The target is T cell receptor alpha variable 9-1, a variable segment of the mammalian T cell receptor alpha chain. Its sequence is: MNSSPGPAIALFLMFGGINGDSVVQTEGQVLPSEGDSLIVNCSYETTQYPSLFWYVQYPGEGPQLHLKAMKANDKGRNKGFEAMYRKETTSFHLEKDSVQESDSAVYFCALS

The site spans neighbouring strands and loops, and faces an antibody Fv whose starting sequence is: VH: QITLKESGPTLVKPTQTLTLTCTFSGFSLTTSGMRVSWIRQPPGKALEWLASIGWLGLEVYNPSLKSRLTVTKDTSKNQVVLTMTNMDPVDTATYYCARAYGSRIDYWGQGTLVTVSS VL: DIQMTQSPSSLSTSVGDRVTITCRASQDVDDDLAWYQQKPGKAPKLLIYDATSLQSGVASRFSGSGSGTDFTFTISSLQPEDVATYFCQQDRYYPFTFGQGTKLEIK

The site centres on target S43 to Y49 and the loop from target K87 to S91. Numbering is sequential along each chain, following no antibody scheme. Every statement about binding comes from a prediction, and the structures too are computed rather than measured. Each round edits the best design so far, called the parent sequence, and is compared with it.

Round 1 makes heavy-chain R104E in CDR-H3, where the arginine forms a salt bridge with target E88. With this edit, affinity is predicted to stay about the same. The glutamate has no steady target contact, so the bridge appears dispensable in this background.

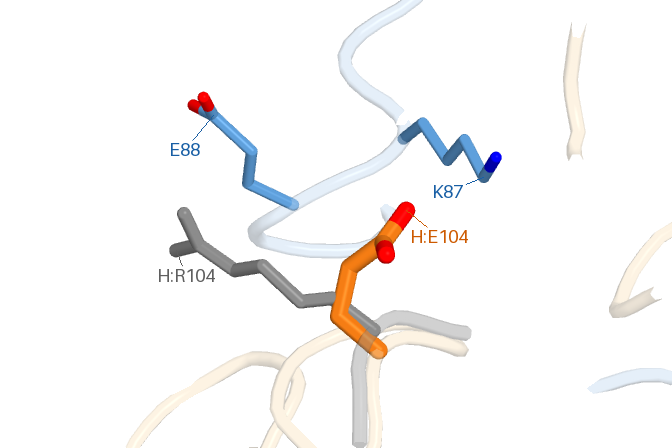
Heavy-chain R104E beside target K87 and E88, with the old side chain gray, the new one orange and target residues blue. These views use one predicted model apiece and draw its polar contacts as dashes; only those that persist from model to model count as bonds in the text.

Round 2 combines heavy-chain S103G in CDR-H3 with light-chain Y94R in CDR-L3. The serine grazes target K87, and the tyrosine rests against target T47. The pair leaves predicted affinity essentially as is. The arginine keeps the T47 contact and hydrogen bonds to its backbone, while heavy-chain G102 loses its backbone bond to target E88. Gain and loss may cancel.

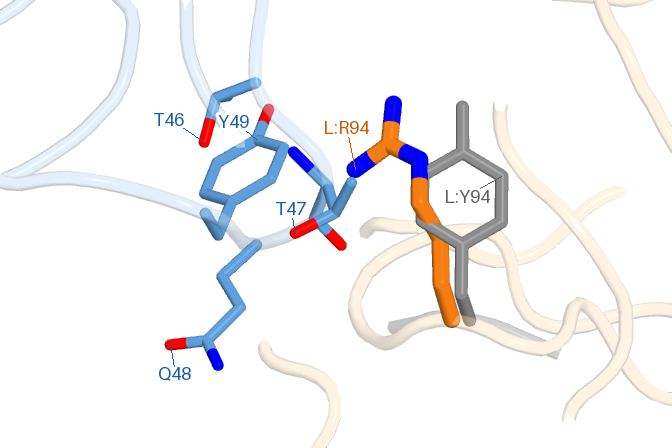
Light-chain Y94R with target T46, T47, Q48 and Y49.

Round 3 makes heavy-chain Y101T in CDR-H3, replacing a ring that lies against target E88. The predicted result is a neutral change. Threonine also contacts E88, which suggests that the ring adds little there.

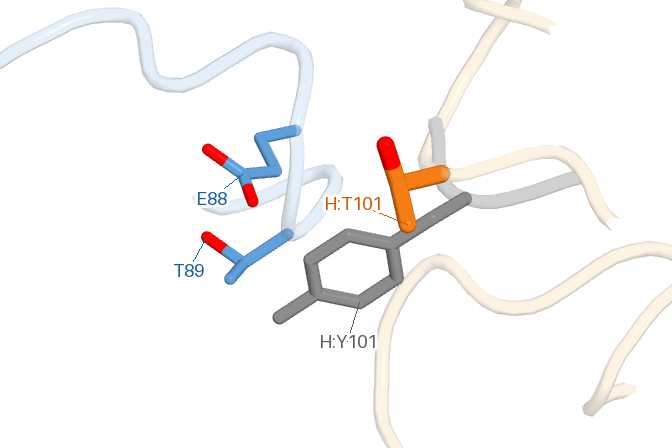
Heavy-chain Y101T with target E88 and T89.

Round 4 pairs heavy-chain G54Y in CDR-H2 with heavy-chain G102W. G54 brushes target E45, and G102 shares a backbone hydrogen bond with target E88. With both edits, affinity is expected to fall sharply. No reliable bound arrangement emerges. Large rings may crowd the interface or distort loops that rely on glycine's flexibility, but neither edit can be singled out.

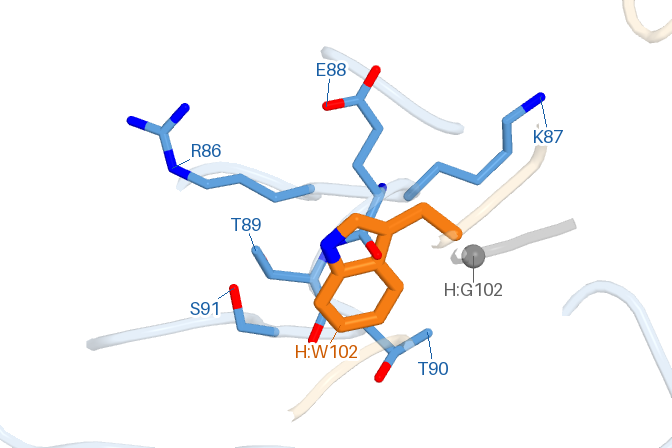
Heavy-chain G102W, overlaid on the parent's pose, with target R86 to S91.

Round 5 makes heavy-chain Y101R, again replacing the tyrosine against target E88. This edit improves predicted affinity and enters the parent sequence. The arginine lies against E88, although the backbone bond from heavy-chain G102 is lost. Since tyrosine and threonine perform alike, positive charge near the carboxylate is the likely advantage.

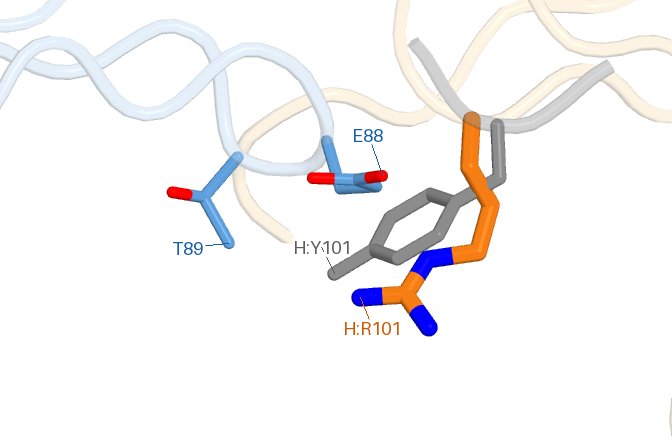
Heavy-chain Y101R with target E88 and T89.

Round 6 combines heavy-chain G33D in CDR-H1 with heavy-chain L58N in CDR-H2. The glycine bonds backbone to backbone with target T89. The leucine sits against target D21, V23, E45 and T46, and its backbone bonds to E45. In sum, the prediction is a large setback. The variant cannot be placed confidently on the target. Crowding at the glycine site or loss of the leucine's nonpolar surface could each contribute.

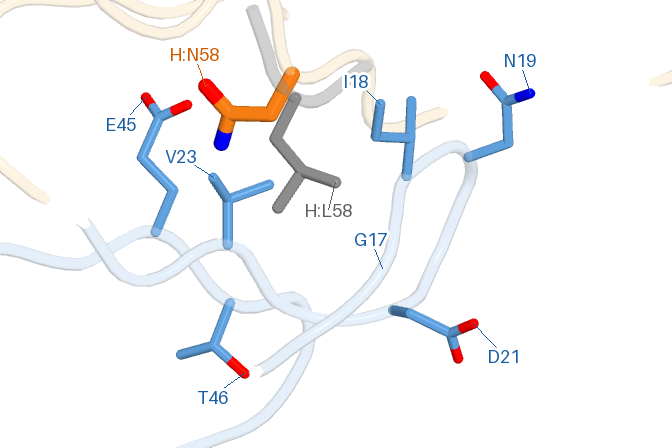
Heavy-chain L58N, overlaid on the parent's pose, near target D21, V23, E45 and T46.

Round 7 makes light-chain D32E in CDR-L1, where the aspartate touches target Y49 and forms a salt bridge with target K87. With this edit, modelled affinity stays about level. Glutamate retains the bridge, lies against both residues and adds a hydrogen bond to Y49. The cost of ordering a longer side chain may offset the added contact.

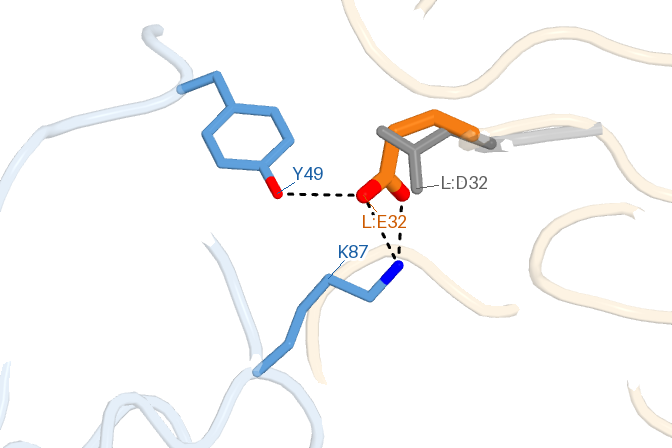
Light-chain D32E with target Y49 and K87.

Round 8 makes heavy-chain V60T in CDR-H2, where the valine meets target T47. The edit leaves predicted affinity much as it is. Threonine, similar in shape, keeps the contact, and its hydroxyl seems to add nothing.

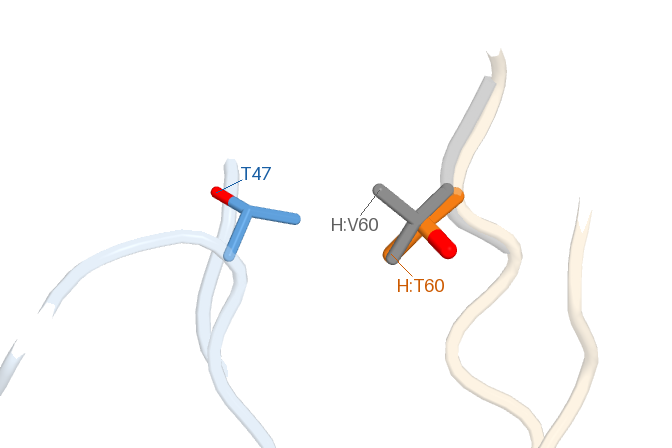
Heavy-chain V60T with target T47.

Round 9 makes light-chain D32N, at the aspartate that touches target Y49 and pairs with target K87. The computed result is an improvement, and the edit is carried forward. Asparagine hydrogen bonds to K87, giving up the salt bridge and the Y49 contact, while heavy-chain L56 gains contact with target S43. Light-chain D50 already pairs with K87, so a neutral amide may be cheaper to bury here than either acid.

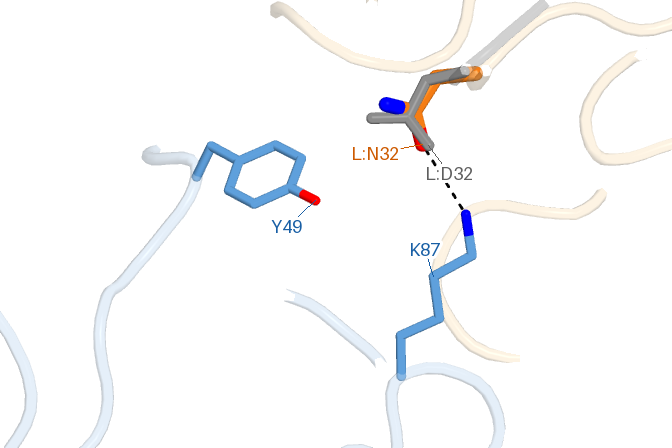
Light-chain D32N with target Y49 and K87.

Round 10 combines heavy-chain W55F in CDR-H2 with heavy-chain S103T. The tryptophan covers target S43 and E45, bonds to E45 through its backbone and hydrogen bonds to target T90; the serine only skims target K87. With these edits, affinity is predicted to increase, and both join the parent sequence. Phenylalanine keeps all but the T90 bond, and threonine has no steady target contact. Heavy-chain S32 gains a hydrogen bond to target S43, and heavy-chain R104 settles against target E88. The loops may seat better, though the two edits' contributions are not separated.

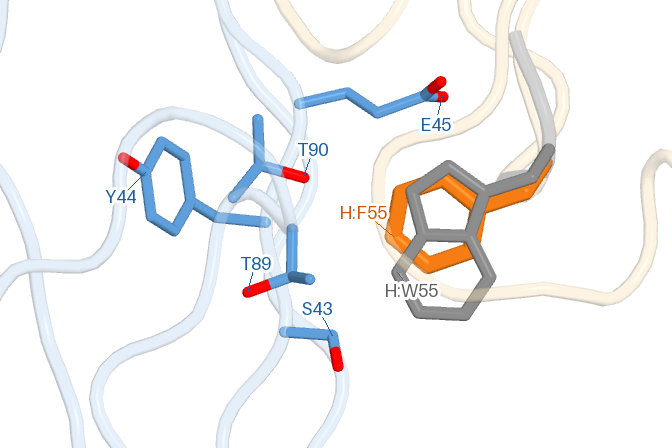
Heavy-chain W55F with target S43, E45, T89 and T90.

Round 11 makes heavy-chain G33D alone, at the glycine whose backbone bonds to target T89. The edit greatly weakens predicted affinity. Aspartate touches T89, but the backbone bond disappears, and heavy-chain R104 no longer rests against target E88. The side chain probably obstructs the close approach of the backbones, which could also account for round 6.

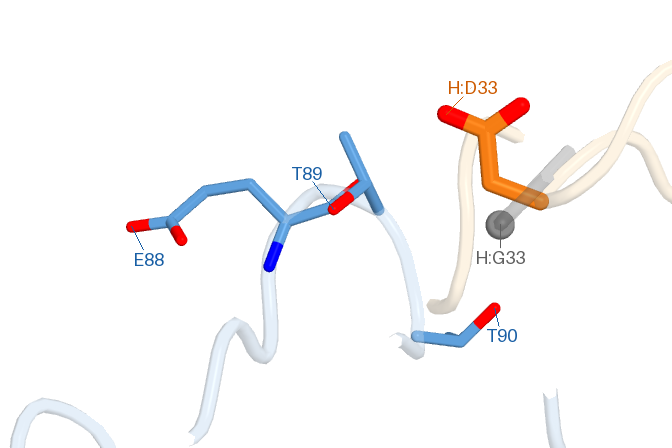
Heavy-chain G33D with target E88, T89 and T90.

Round 12 pairs heavy-chain F55W with heavy-chain R104K. The phenylalanine covers target S43 and E45, and the arginine lies along target E88 in a salt bridge. Overall, the prediction is a setback. Tryptophan regains the bond to target T90, but heavy-chain S32 loses its bond to target S43. Lysine keeps the bridge without the packing. The contacts gained in round 10 are thus undone, a plausible cause for which either edit could be responsible.

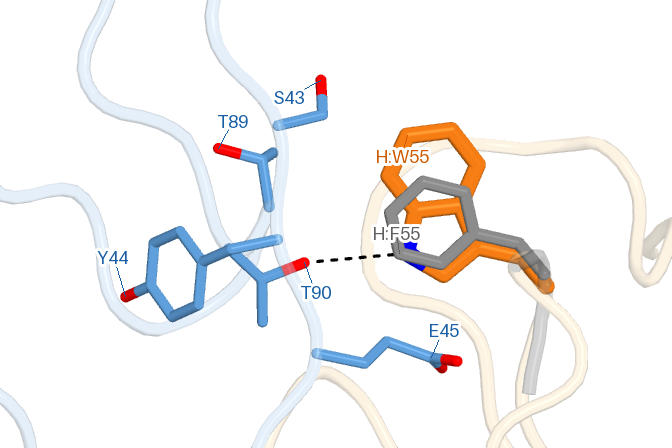
Heavy-chain F55W with target S43, E45, T89 and T90.

Round 13 makes heavy-chain G54K, at the glycine in light contact with target E45. With this edit, affinity is expected to drop steeply. As in round 4, no dependable pose is found. Both results suggest that this position lacks room for a large side chain or needs a backbone shape that favors glycine.

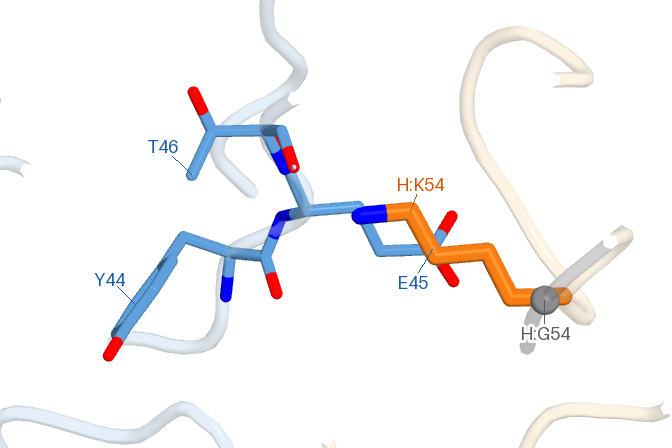
Heavy-chain G54K, overlaid on the parent's pose, with target Y44, E45 and T46.

Round 14 makes heavy-chain M34R in CDR-H1, where methionine scarcely reaches target E45. The edit leaves computed affinity roughly unchanged. Arginine only brushes target E45, E88 and T89, so its charge probably engages the acids too loosely to help.

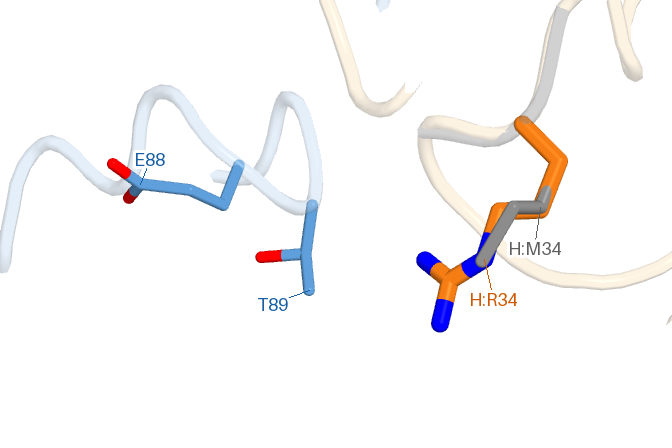
Heavy-chain M34R with target E88 and T89.

Round 15 makes heavy-chain R104P, replacing the arginine that rests on and pairs with target E88. The predicted result is a large setback. Proline has no lasting target contact, although heavy-chain G102 recovers its backbone bond to E88. Glutamate also loses the bridge, without penalty in an earlier background, so proline's constraint on the CDR-H3 backbone is the likelier cause.

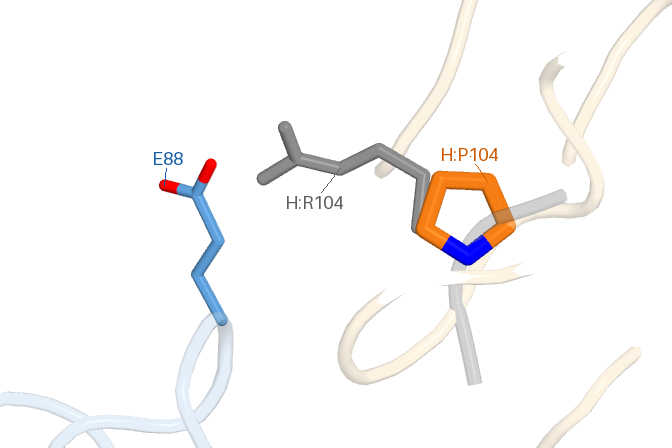
Heavy-chain R104P with target E88.

The best design of the series carries heavy-chain W55F, Y101R and S103T with light-chain D32N. It is predicted to bind far better than the start, and its interface is modelled with confidence. Its sequence is: VH: QITLKESGPTLVKPTQTLTLTCTFSGFSLTTSGMRVSWIRQPPGKALEWLASIGFLGLEVYNPSLKSRLTVTKDTSKNQVVLTMTNMDPVDTATYYCARARGTRIDYWGQGTLVTVSS VL: DIQMTQSPSSLSTSVGDRVTITCRASQDVDDNLAWYQQKPGKAPKLLIYDATSLQSGVASRFSGSGSGTDFTFTISSLQPEDVATYFCQQDRYYPFTFGQGTKLEIK

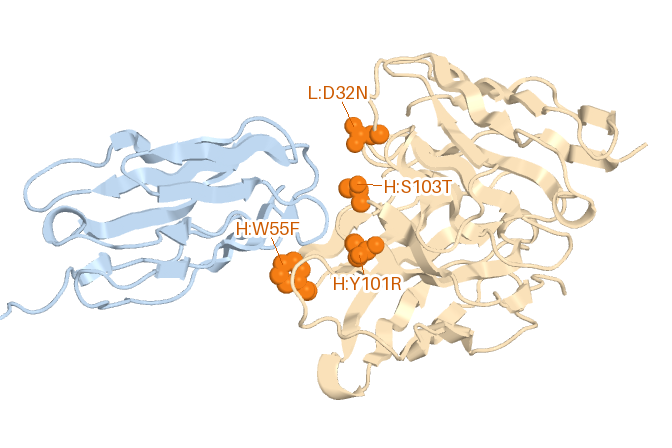
The final complex, with the target pale blue, the binder pale orange and side chains that differ from the start as orange spheres.

The predictions favor a binder that surrounds target E45 with backbone hydrogen bonds from heavy-chain residues 55 to 58 and a salt bridge from heavy-chain R35, while nonpolar heavy-chain F55, L56 and L58 cover the adjacent strands. Target E88 suits positive charge, particularly arginine at heavy-chain 101, which joins heavy-chain R104 in bridging to it in the final model. Target K87 suits an acid at light-chain 50 and a neutral amide at light-chain 32. Small residues at heavy-chain 32 and 33 bond to the backbone of target T89, whereas the positions facing target T47 appear more tolerant.

The predictions disfavor large side chains at heavy-chain 54, aspartate at heavy-chain 33 and proline at heavy-chain 104. An added hydrogen bond does not by itself raise predicted affinity here; close backbone fit and well-placed charge appear to matter more.